Scientist: An aspartate on a helix near the target's C-terminus sits amid largely nonpolar neighbors. The target is a dienelactone hydrolase domain-containing protein from Alphaproteobacteria, and the binder is an antibody Fv, numbered sequentially along each chain.

Target: MGFAAHLPASGEVMVVGYSSGAIFAEALLSIVPERFAGAVLLRPEPLSSNFRFPGMPAKPILIVAGKHDERRRHDDAAVLTQQLKKAGAVVSLHVVDAGHGWAGRNTDVTLARSCLATVATDQRALLA

Starting Fv: VH: QVQLQESGAELMKPGASVKLSCKTSGYDITVVPIEWLKQRPGHGLEWVGEIDPADGETKYNEKFKGRATFTADTSSNMAYMQLSSLTTEDSAIYYCARPPVTEPGVLLYWGQGTSVTVSS VL: DIVMTQSPSSLSVSAGEKVTLSCKSSQSLTDPIFGRKYLAWYQQKPGQAPKLLIYGASSRASGVPDRFTGSGSGTDFTLTISSVQAEDLAVYYCQNTLSTPLTFGAGTKLELK

The predicted pose of the binder on its target:
């Protein structure tokens, strides 16, 4: 079933993962980065403290971290951000006022939806 | 419908500061950076820098570092560029623009530009 | 910084002619692993903001006529207009999309005889 279920011929697939799903998405990025146009990582942690991603120049990555996330180290999102930037990715780090679970008023879902909706709108202006 | 609407023309004296605005609509301002560009007549396009509204991170072209300051107000969907110590060389049209999410660095949506004129 | 060099600086042609605009970069804009190309072309008509024509060196943005074709790789890129129309009178810019600072060529001005 995997993350490529909606893969168009051009490879315009965004991977979205939450918590352990974010870690899995990071693993996919490390193995087959060319298969994804970008990623949304909710409540992620680094695969390891000194992990090195393969080159992914200009690949867009959205990270959403919880300010009070007791399931993550204080600097997990910042460490992951730097690992991805070192690989050439364009990372947007969003820290929300929440723990490991959803922020109030479904902030995480709203951010992911906004990103995916913006991708869809952009595609209408890019593809045709 | 994505739209970037810039502030009106500015007439400035040398040594002054100017603050230009870029109002966004039709998307969440936090999902991509806002890019700022300068265009002087006959001199083409020059990147001034960018701001990521999600965390306030900025990058500046070295030619403008120390004189340009970018800010954003995500609650009002506004991005701003302040340029200080103006000279006649700063007379130009200034654009805000943004990339598509999947093609960083590509400038898909543009404001209409703000004319800044610096004269003694 | 990646330097973008365009030629010619200006070009005067008759309607219906084919034109080819050159853009060269000081560094490769092609990803050696994945083959992705980091080059965009813009059209700017008098009194207007630039408009995206081509991204990824060869992909047309929505609404861009088929007569516009982008090609090239590495450090050498071209924009071809197969049959110039009156509405194509503009300045054309190429742009590095690989890294900041985002840099542009000086432009090619297309005029109708």
């Amino acid at each position: 079933m995997g993350f490529a279920a909606h893969l168009p011929a051009s490879g315009e697939v965004m991977v979205v993962g939450y918590s352990s799903g974010a870690i899995f998405a990071e693993a996919l990025l490390s193995i087959v980065p060319e298969r994804f146009a970008g990623a949304v990582l909710l409540r992620p942690e680094p695969l390891s403290s000194n992990f090195r991603f393969p080159g992914m120049p200009a690949k867009p990555i959205l990270i959403v971290a919880g300010k009070h996330d007791e399931r993550r180290r204080h600097d997990d999102a910042a460490v992951l951000t730097q690992q991805l930037k070192k690989a050439g990715a364009v990372v947007s780090l969003h820290v929300v006022d929440a723990g490991h679970g959803w922020a109030g008023r479904n902030t995480d879902v709203t951010l992911a939806r906004s990103c995916l909706a913006t991708v869809a709108t952009d595609q209408r202006a890019l593809l045709a | 419908q994505v739209q970037l609407q810039e502030s009106g023309a500015e007439l400035m004296k040398p040594g002054a500061s100017v603050k230009l605005s870029c109002k966004t609509s039709g998307y969440d301002i936090t999902v991509v950076p806002i890019e700022w560009l300068k265009q002087r007549p006959g001199h083409g396009l020059e990147w001034v820098g960018e701001i990521d509204p999600a965390d306030g991170e900025t990058k500046y072209n070295e030619k403008f570092k120390g004189r340009a300051t970018f800010t954003a107000d995500t609650s009002s969907n506004m991005a701003y560029m302040q340029l200080s110590s103006l000279t006649t060389e700063d007379s130009a049209i200034y654009y805000c623009a943004r990339p598509p999410v999947t093609e960083p660095g590509v400038l898909l949506y543009w404001g209409q530009g703000t004319s800044v004129t610096v004269s003694s | 910084d990646i330097v973008m060099t365009q030629s010619p600086s200006s070009l005067s042609v008759s309607a219906g002619e084919k034109v080819t605009l050159s853009c060269k970069s000081s560094q490769s804009l092609t990803d050696p692993i994945f083959g992705r190309k980091y080059l965009a072309w813009y059209q700017q008509k008098p009194g207007q903001a630039p408009k995206l024509l081509i991204y990824g060196a060869s992909s047309r943005a929505s609404g861009v006529p088929d007569r516009f074709t982008g090609s090239g790789s590495g450090t050498d890129f071209t924009l071809t207009i197969s049959s110039v129309q009156a509405e194509d009178l503009a300045v054309y810019y190429c742009q590095n999309t690989l890294s900041t600072p985002l840099t542009f060529g000086a432009g090619t001005k297309l005029e109708l005889k």

Colleague: That is target D122, which pairs with VH R98 and hydrogen-bonds to the VH V101 backbone. All the structures and binding effects we discuss are computed rather than measured.

Scientist: The first trial is VL D31M/R36D. D31 grazes target P57, and R36 sits near the like charge of target K59. Does this make a weaker binder?

Colleague: Yes, weaker by prediction, with no reliable placement on the target. Removing a repulsion sounds helpful, but either edit could be responsible. The start remains the parent, our best design so far.

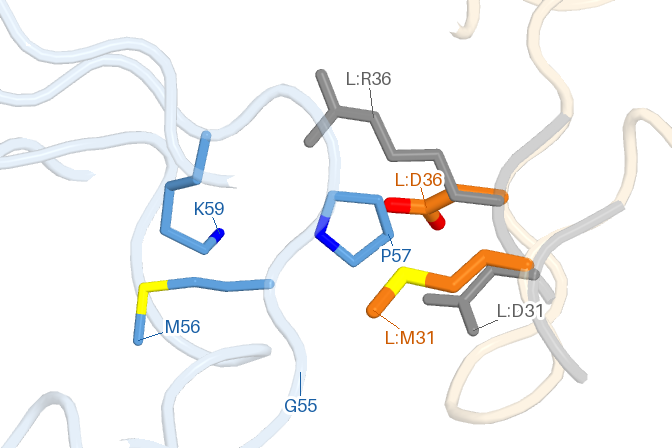
VL D31M/R36D overlaid on the parent's pose near target P57 and K59, with old side chains gray, new ones orange and target residues blue. Each close-up shows one of several predicted models, with close polar atoms joined by dashes; some don't hold up in repeat predictions, and the text doesn't count them.

Scientist: VL Y38 hydrogen-bonds to the target's P57 backbone and rests against P57 and A58. VL S62 hydrogen-bonds to the backbone at target R124 and A125. Would Y38P/S62L be an upgrade?

Colleague: No, a predicted downgrade, and the docking becomes uncertain. Both edits remove a hydroxyl that bonds to the target's backbone, so either loss may matter.

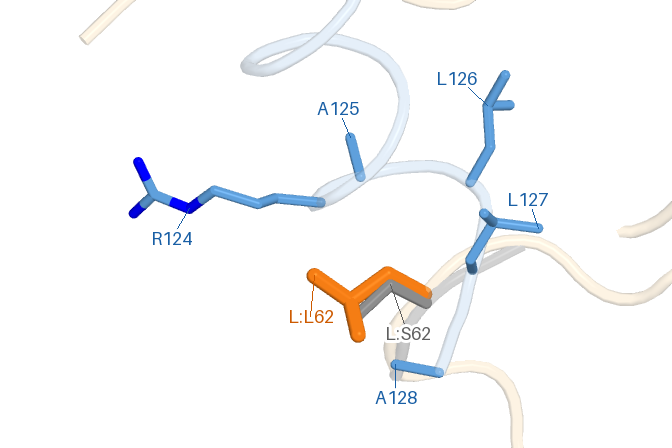
VL S62L overlaid on the parent's pose, beside target R124 through A128.

Scientist: VH T30 leans on target H94, and VL Y38 holds target P57 and A58. In which direction does VH T30N with VL Y38N push binding?

Colleague: Downward, in the prediction, leaving no trustworthy arrangement. Asparagine probably lacks tyrosine's reach and packing surface, though T30N could contribute too.

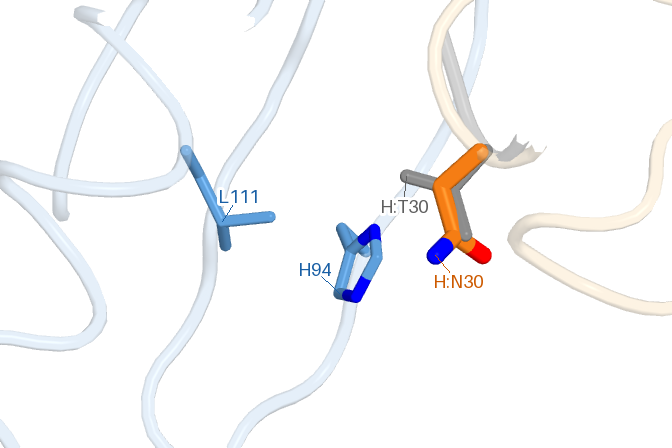
VH T30N overlaid on the parent's pose, near target H94 and L111.

Scientist: Besides its backbone bond, VH V101 nestles against target T118 and V119. Predict how V101L shifts affinity.

Colleague: Neither way; predicted affinity is about level, so the parent stays. Leucine keeps those contacts and reaches target P60. Other contacts form nearby, but VH T102 loses target A37 and V119, and VH V31 loses C115. The gains and losses seem to cancel.

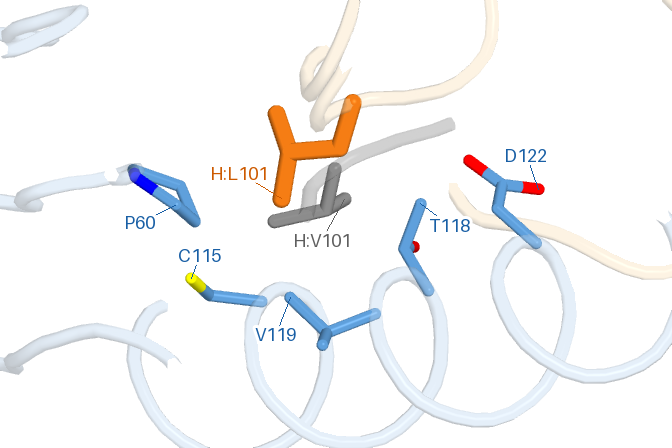
VH V101L among target P60, C115, T118, V119 and D122.

Scientist: VH L108 lies against target D122, A125 and L126. Does L108Q improve recognition?

Colleague: No, predicted recognition worsens, and no dependable complex emerges. A polar amide is probably a poor substitute for leucine against the nonpolar A125 and L126.

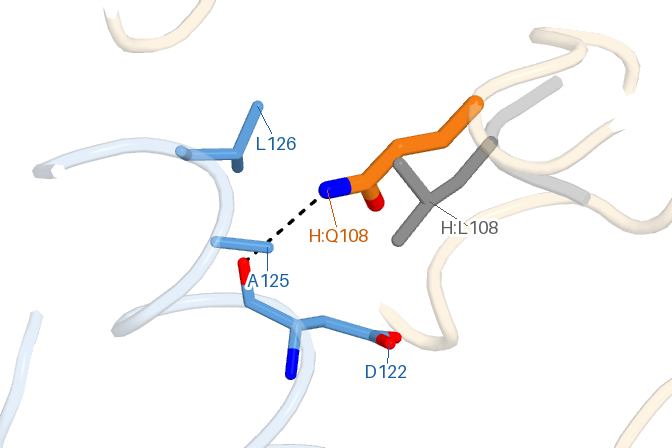
VH L108Q with target D122, A125 and L126.

Scientist: VH Y109 skims target T121, D122 and A125, while VL L98 brushes target P57. Does VH Y109F with VL L98K weaken the binder?

Colleague: No, computed binding is essentially unchanged, and neither edit is kept. F109 settles against target A125 and VH Y27 meets target T118, while K98 finds no steady partner. These peripheral positions appear tolerant, unless opposing effects cancel.

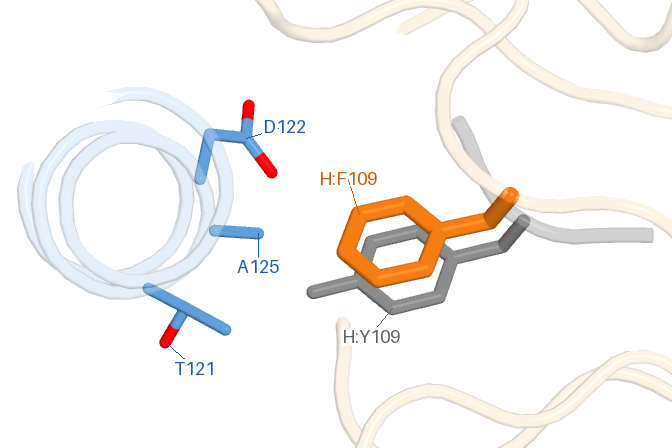
VH Y109F beside target T121, D122 and A125.

Scientist: VL F34 rests on target P33 and E34. Suppose someone swaps in F34H. Is that an upgrade?

Colleague: Yes, a predicted upgrade, and it becomes the parent. Histidine keeps the contact with target E34 but lets go of P33, and VH T30 gains a backbone hydrogen bond to target H94. A polar ring plausibly suits a glutamate neighbor better than phenylalanine does.

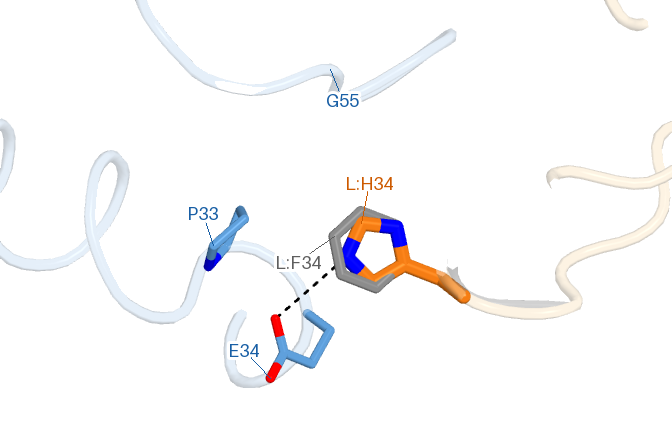
VL F34H near target P33, E34 and G55.

Scientist: VH D55 only just reaches target L93, and VL R60 grazes target L126 and A128. Which way does VH D55N with VL R60K push binding?

Colleague: Upward, the predictions say, so both edits join the parent. N55 hydrogen-bonds to the L93 backbone, while K60 merely brushes L126. Asparagine can donate a hydrogen bond where aspartate cannot, which may explain the gain, but neither edit is tested alone.

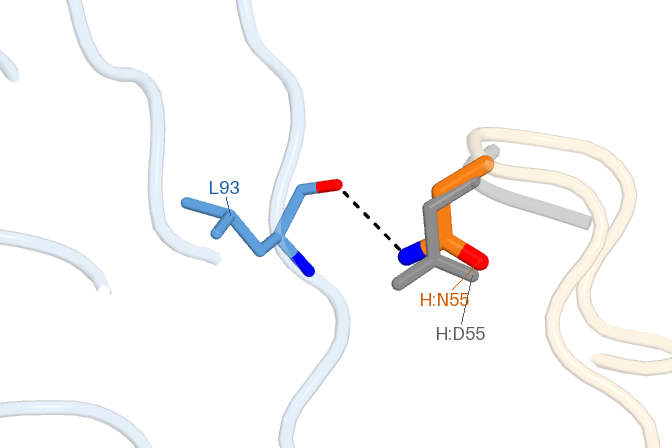
VH D55N beside target L93.

Scientist: VL S62 bonds to the backbone at target R124 and A125, and sits against A125. What do you predict for affinity with S62T?

Colleague: Likely little change, so serine stays. Threonine keeps those contacts and adds hydrogen bonds to the backbone of target A125 and L127. Either small hydroxyl seems to serve, and the extra bonds bring no evident gain.

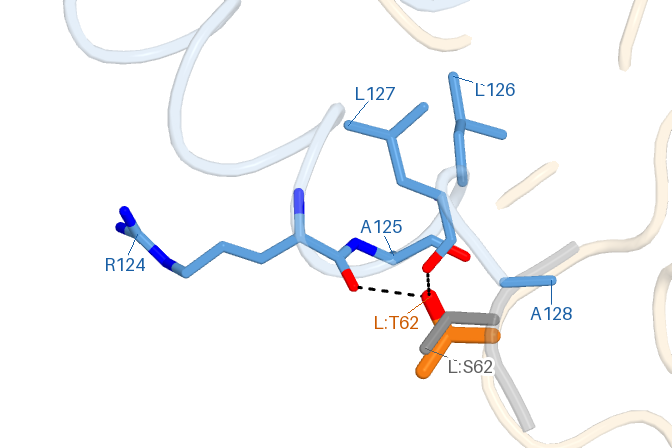
VL S62T beside target R124 through A128.

Scientist: In the current parent, VL H34 both touches and hydrogen-bonds to target E34. Does the reversal, H34F, improve recognition?

Colleague: No, modelled recognition worsens, and histidine stays. Phenylalanine regains target P33 but cannot form that hydrogen bond. Both directions of the swap therefore point to a preference for the polar ring.

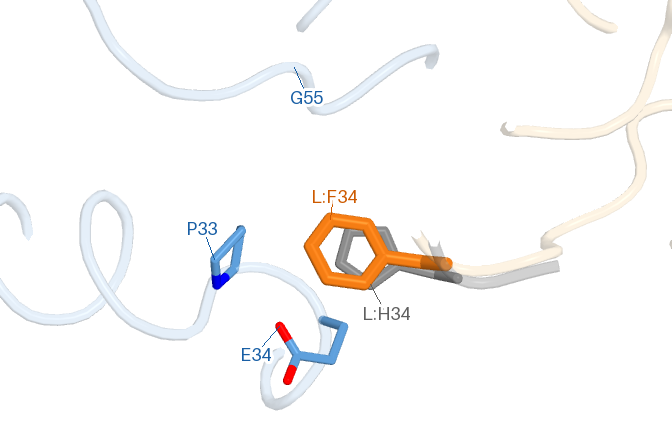
VL H34F near target P33, E34 and G55.

Scientist: VH T30 has its backbone bond to target H94, and VH P100 presses against target D122 and L126. Does T30N/P100Y make a weaker binder?

Colleague: Yes, far weaker as predicted, with no credible binding position. Tyrosine may crowd the helix, and losing proline may loosen CDR-H3. However, T30N appears in both this pair and an earlier unfavorable one, so I can't single out P100Y.

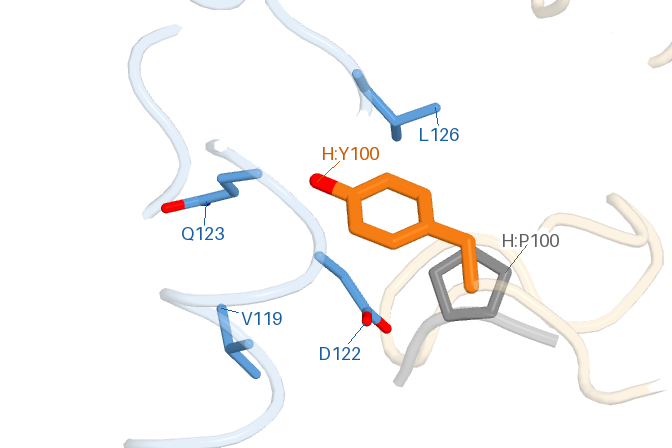
VH P100Y with target V119, D122, Q123 and L126.

Scientist: VL Y38 still bonds to the target's P57 backbone and covers P57 and A58. Would Y38W be an upgrade?

Colleague: No, a large predicted downgrade, and the Fv has no convincing placement. This edit stands alone, so an aromatic ring in itself is not enough. Tyrosine's size and hydroxyl probably fit this loop together, consistent with the earlier proline and asparagine results.

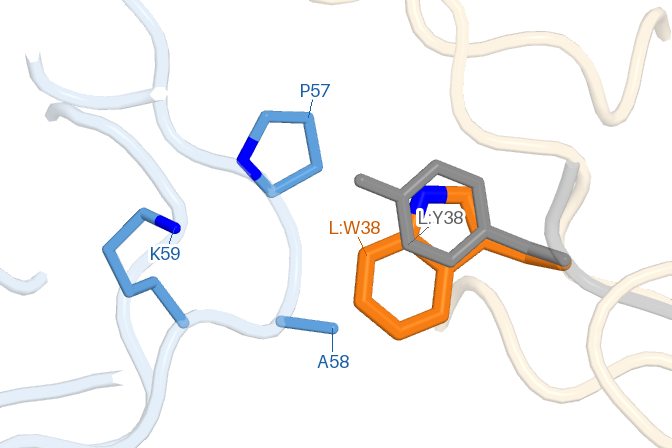
VL Y38W overlaid on the parent's pose, beside target P57, A58 and K59.

Scientist: VH P104 tucks against target A58, P60 and V90. In which direction does P104Y push binding?

Colleague: Nowhere much; predicted binding stays put, and proline remains. Tyrosine keeps A58 and V90 but loses P60. This spot seems to have room for a larger ring without rewarding it.

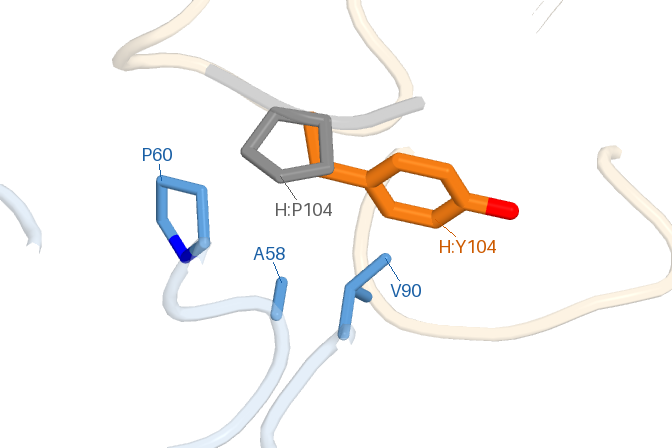
VH P104Y near target A58, P60 and V90.

Scientist: VH E103 makes only glancing contact with target L126. Predict which way E103L shifts affinity.

Colleague: Sharply upward in the prediction, making this the parent. Leucine sits against L126, probably a much better match than a carboxylate beside a greasy side chain. Elsewhere, VH Y27 meets target T118 and VL R36 forms a salt bridge with target E12, while VH V31 loses target S114.

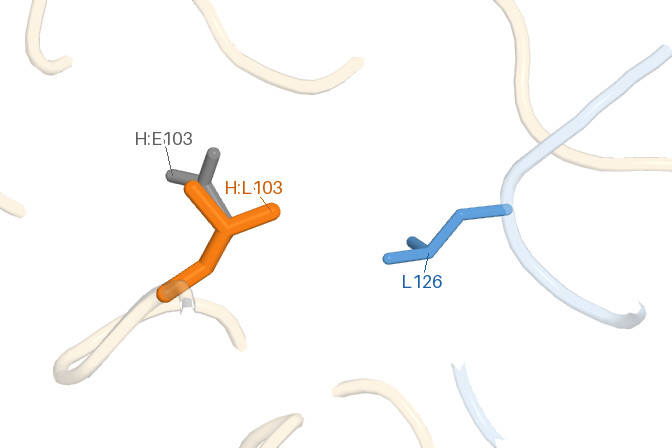
VH E103L beside target L126.

Scientist: Which design is best overall?

Colleague: The one carrying VH D55N/E103L and VL F34H/R60K. It is predicted to bind far better than the start, with a confidently modelled interface.

Final Fv: VH: QVQLQESGAELMKPGASVKLSCKTSGYDITVVPIEWLKQRPGHGLEWVGEIDPANGETKYNEKFKGRATFTADTSSNMAYMQLSSLTTEDSAIYYCARPPVTLPGVLLYWGQGTSVTVSS VL: DIVMTQSPSSLSVSAGEKVTLSCKSSQSLTDPIHGRKYLAWYQQKPGQAPKLLIYGASSKASGVPDRFTGSGSGTDFTLTISSVQAEDLAVYYCQNTLSTPLTFGAGTKLELK

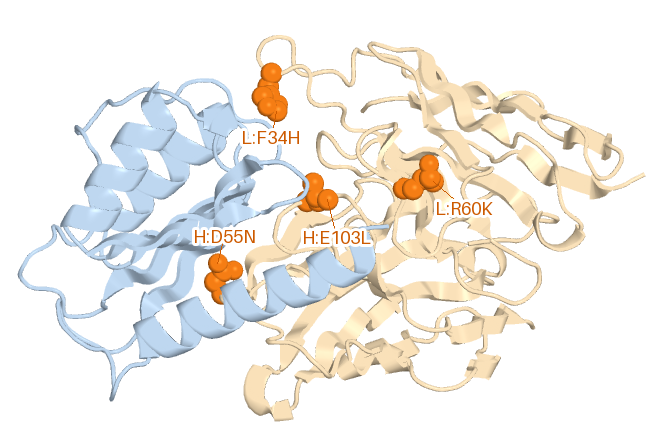
The final complex, with the target pale blue, the binder pale orange and side chains that differ from the start as orange spheres.

Scientist: So what does this target want from a binder?

Colleague: The predictions favor nonpolar CDR-H3 side chains along the target's T118 to L126 stretch, especially leucines at VH 103 and 108, alongside P100 and V101. VH R98 answers the charge of target D122, and VH E57 pairs with target K85, though neither is varied here.

Around that core, they favor tyrosine at VL 38 for the target's P57 loop, histidine at VL 34 beside target E34, and serine or threonine at VL 62. Asparagine at VH 55 may help by bonding to the target's L93 backbone.

They disfavor glutamate at VH 103, glutamine at VH 108 and the replacements tried for VL Y38. The paired edits involving VL D31 and R36, or VH T30 and P100, also warrant caution. Extra bulk at VH 101 or 104 is tolerated but brings no predicted benefit.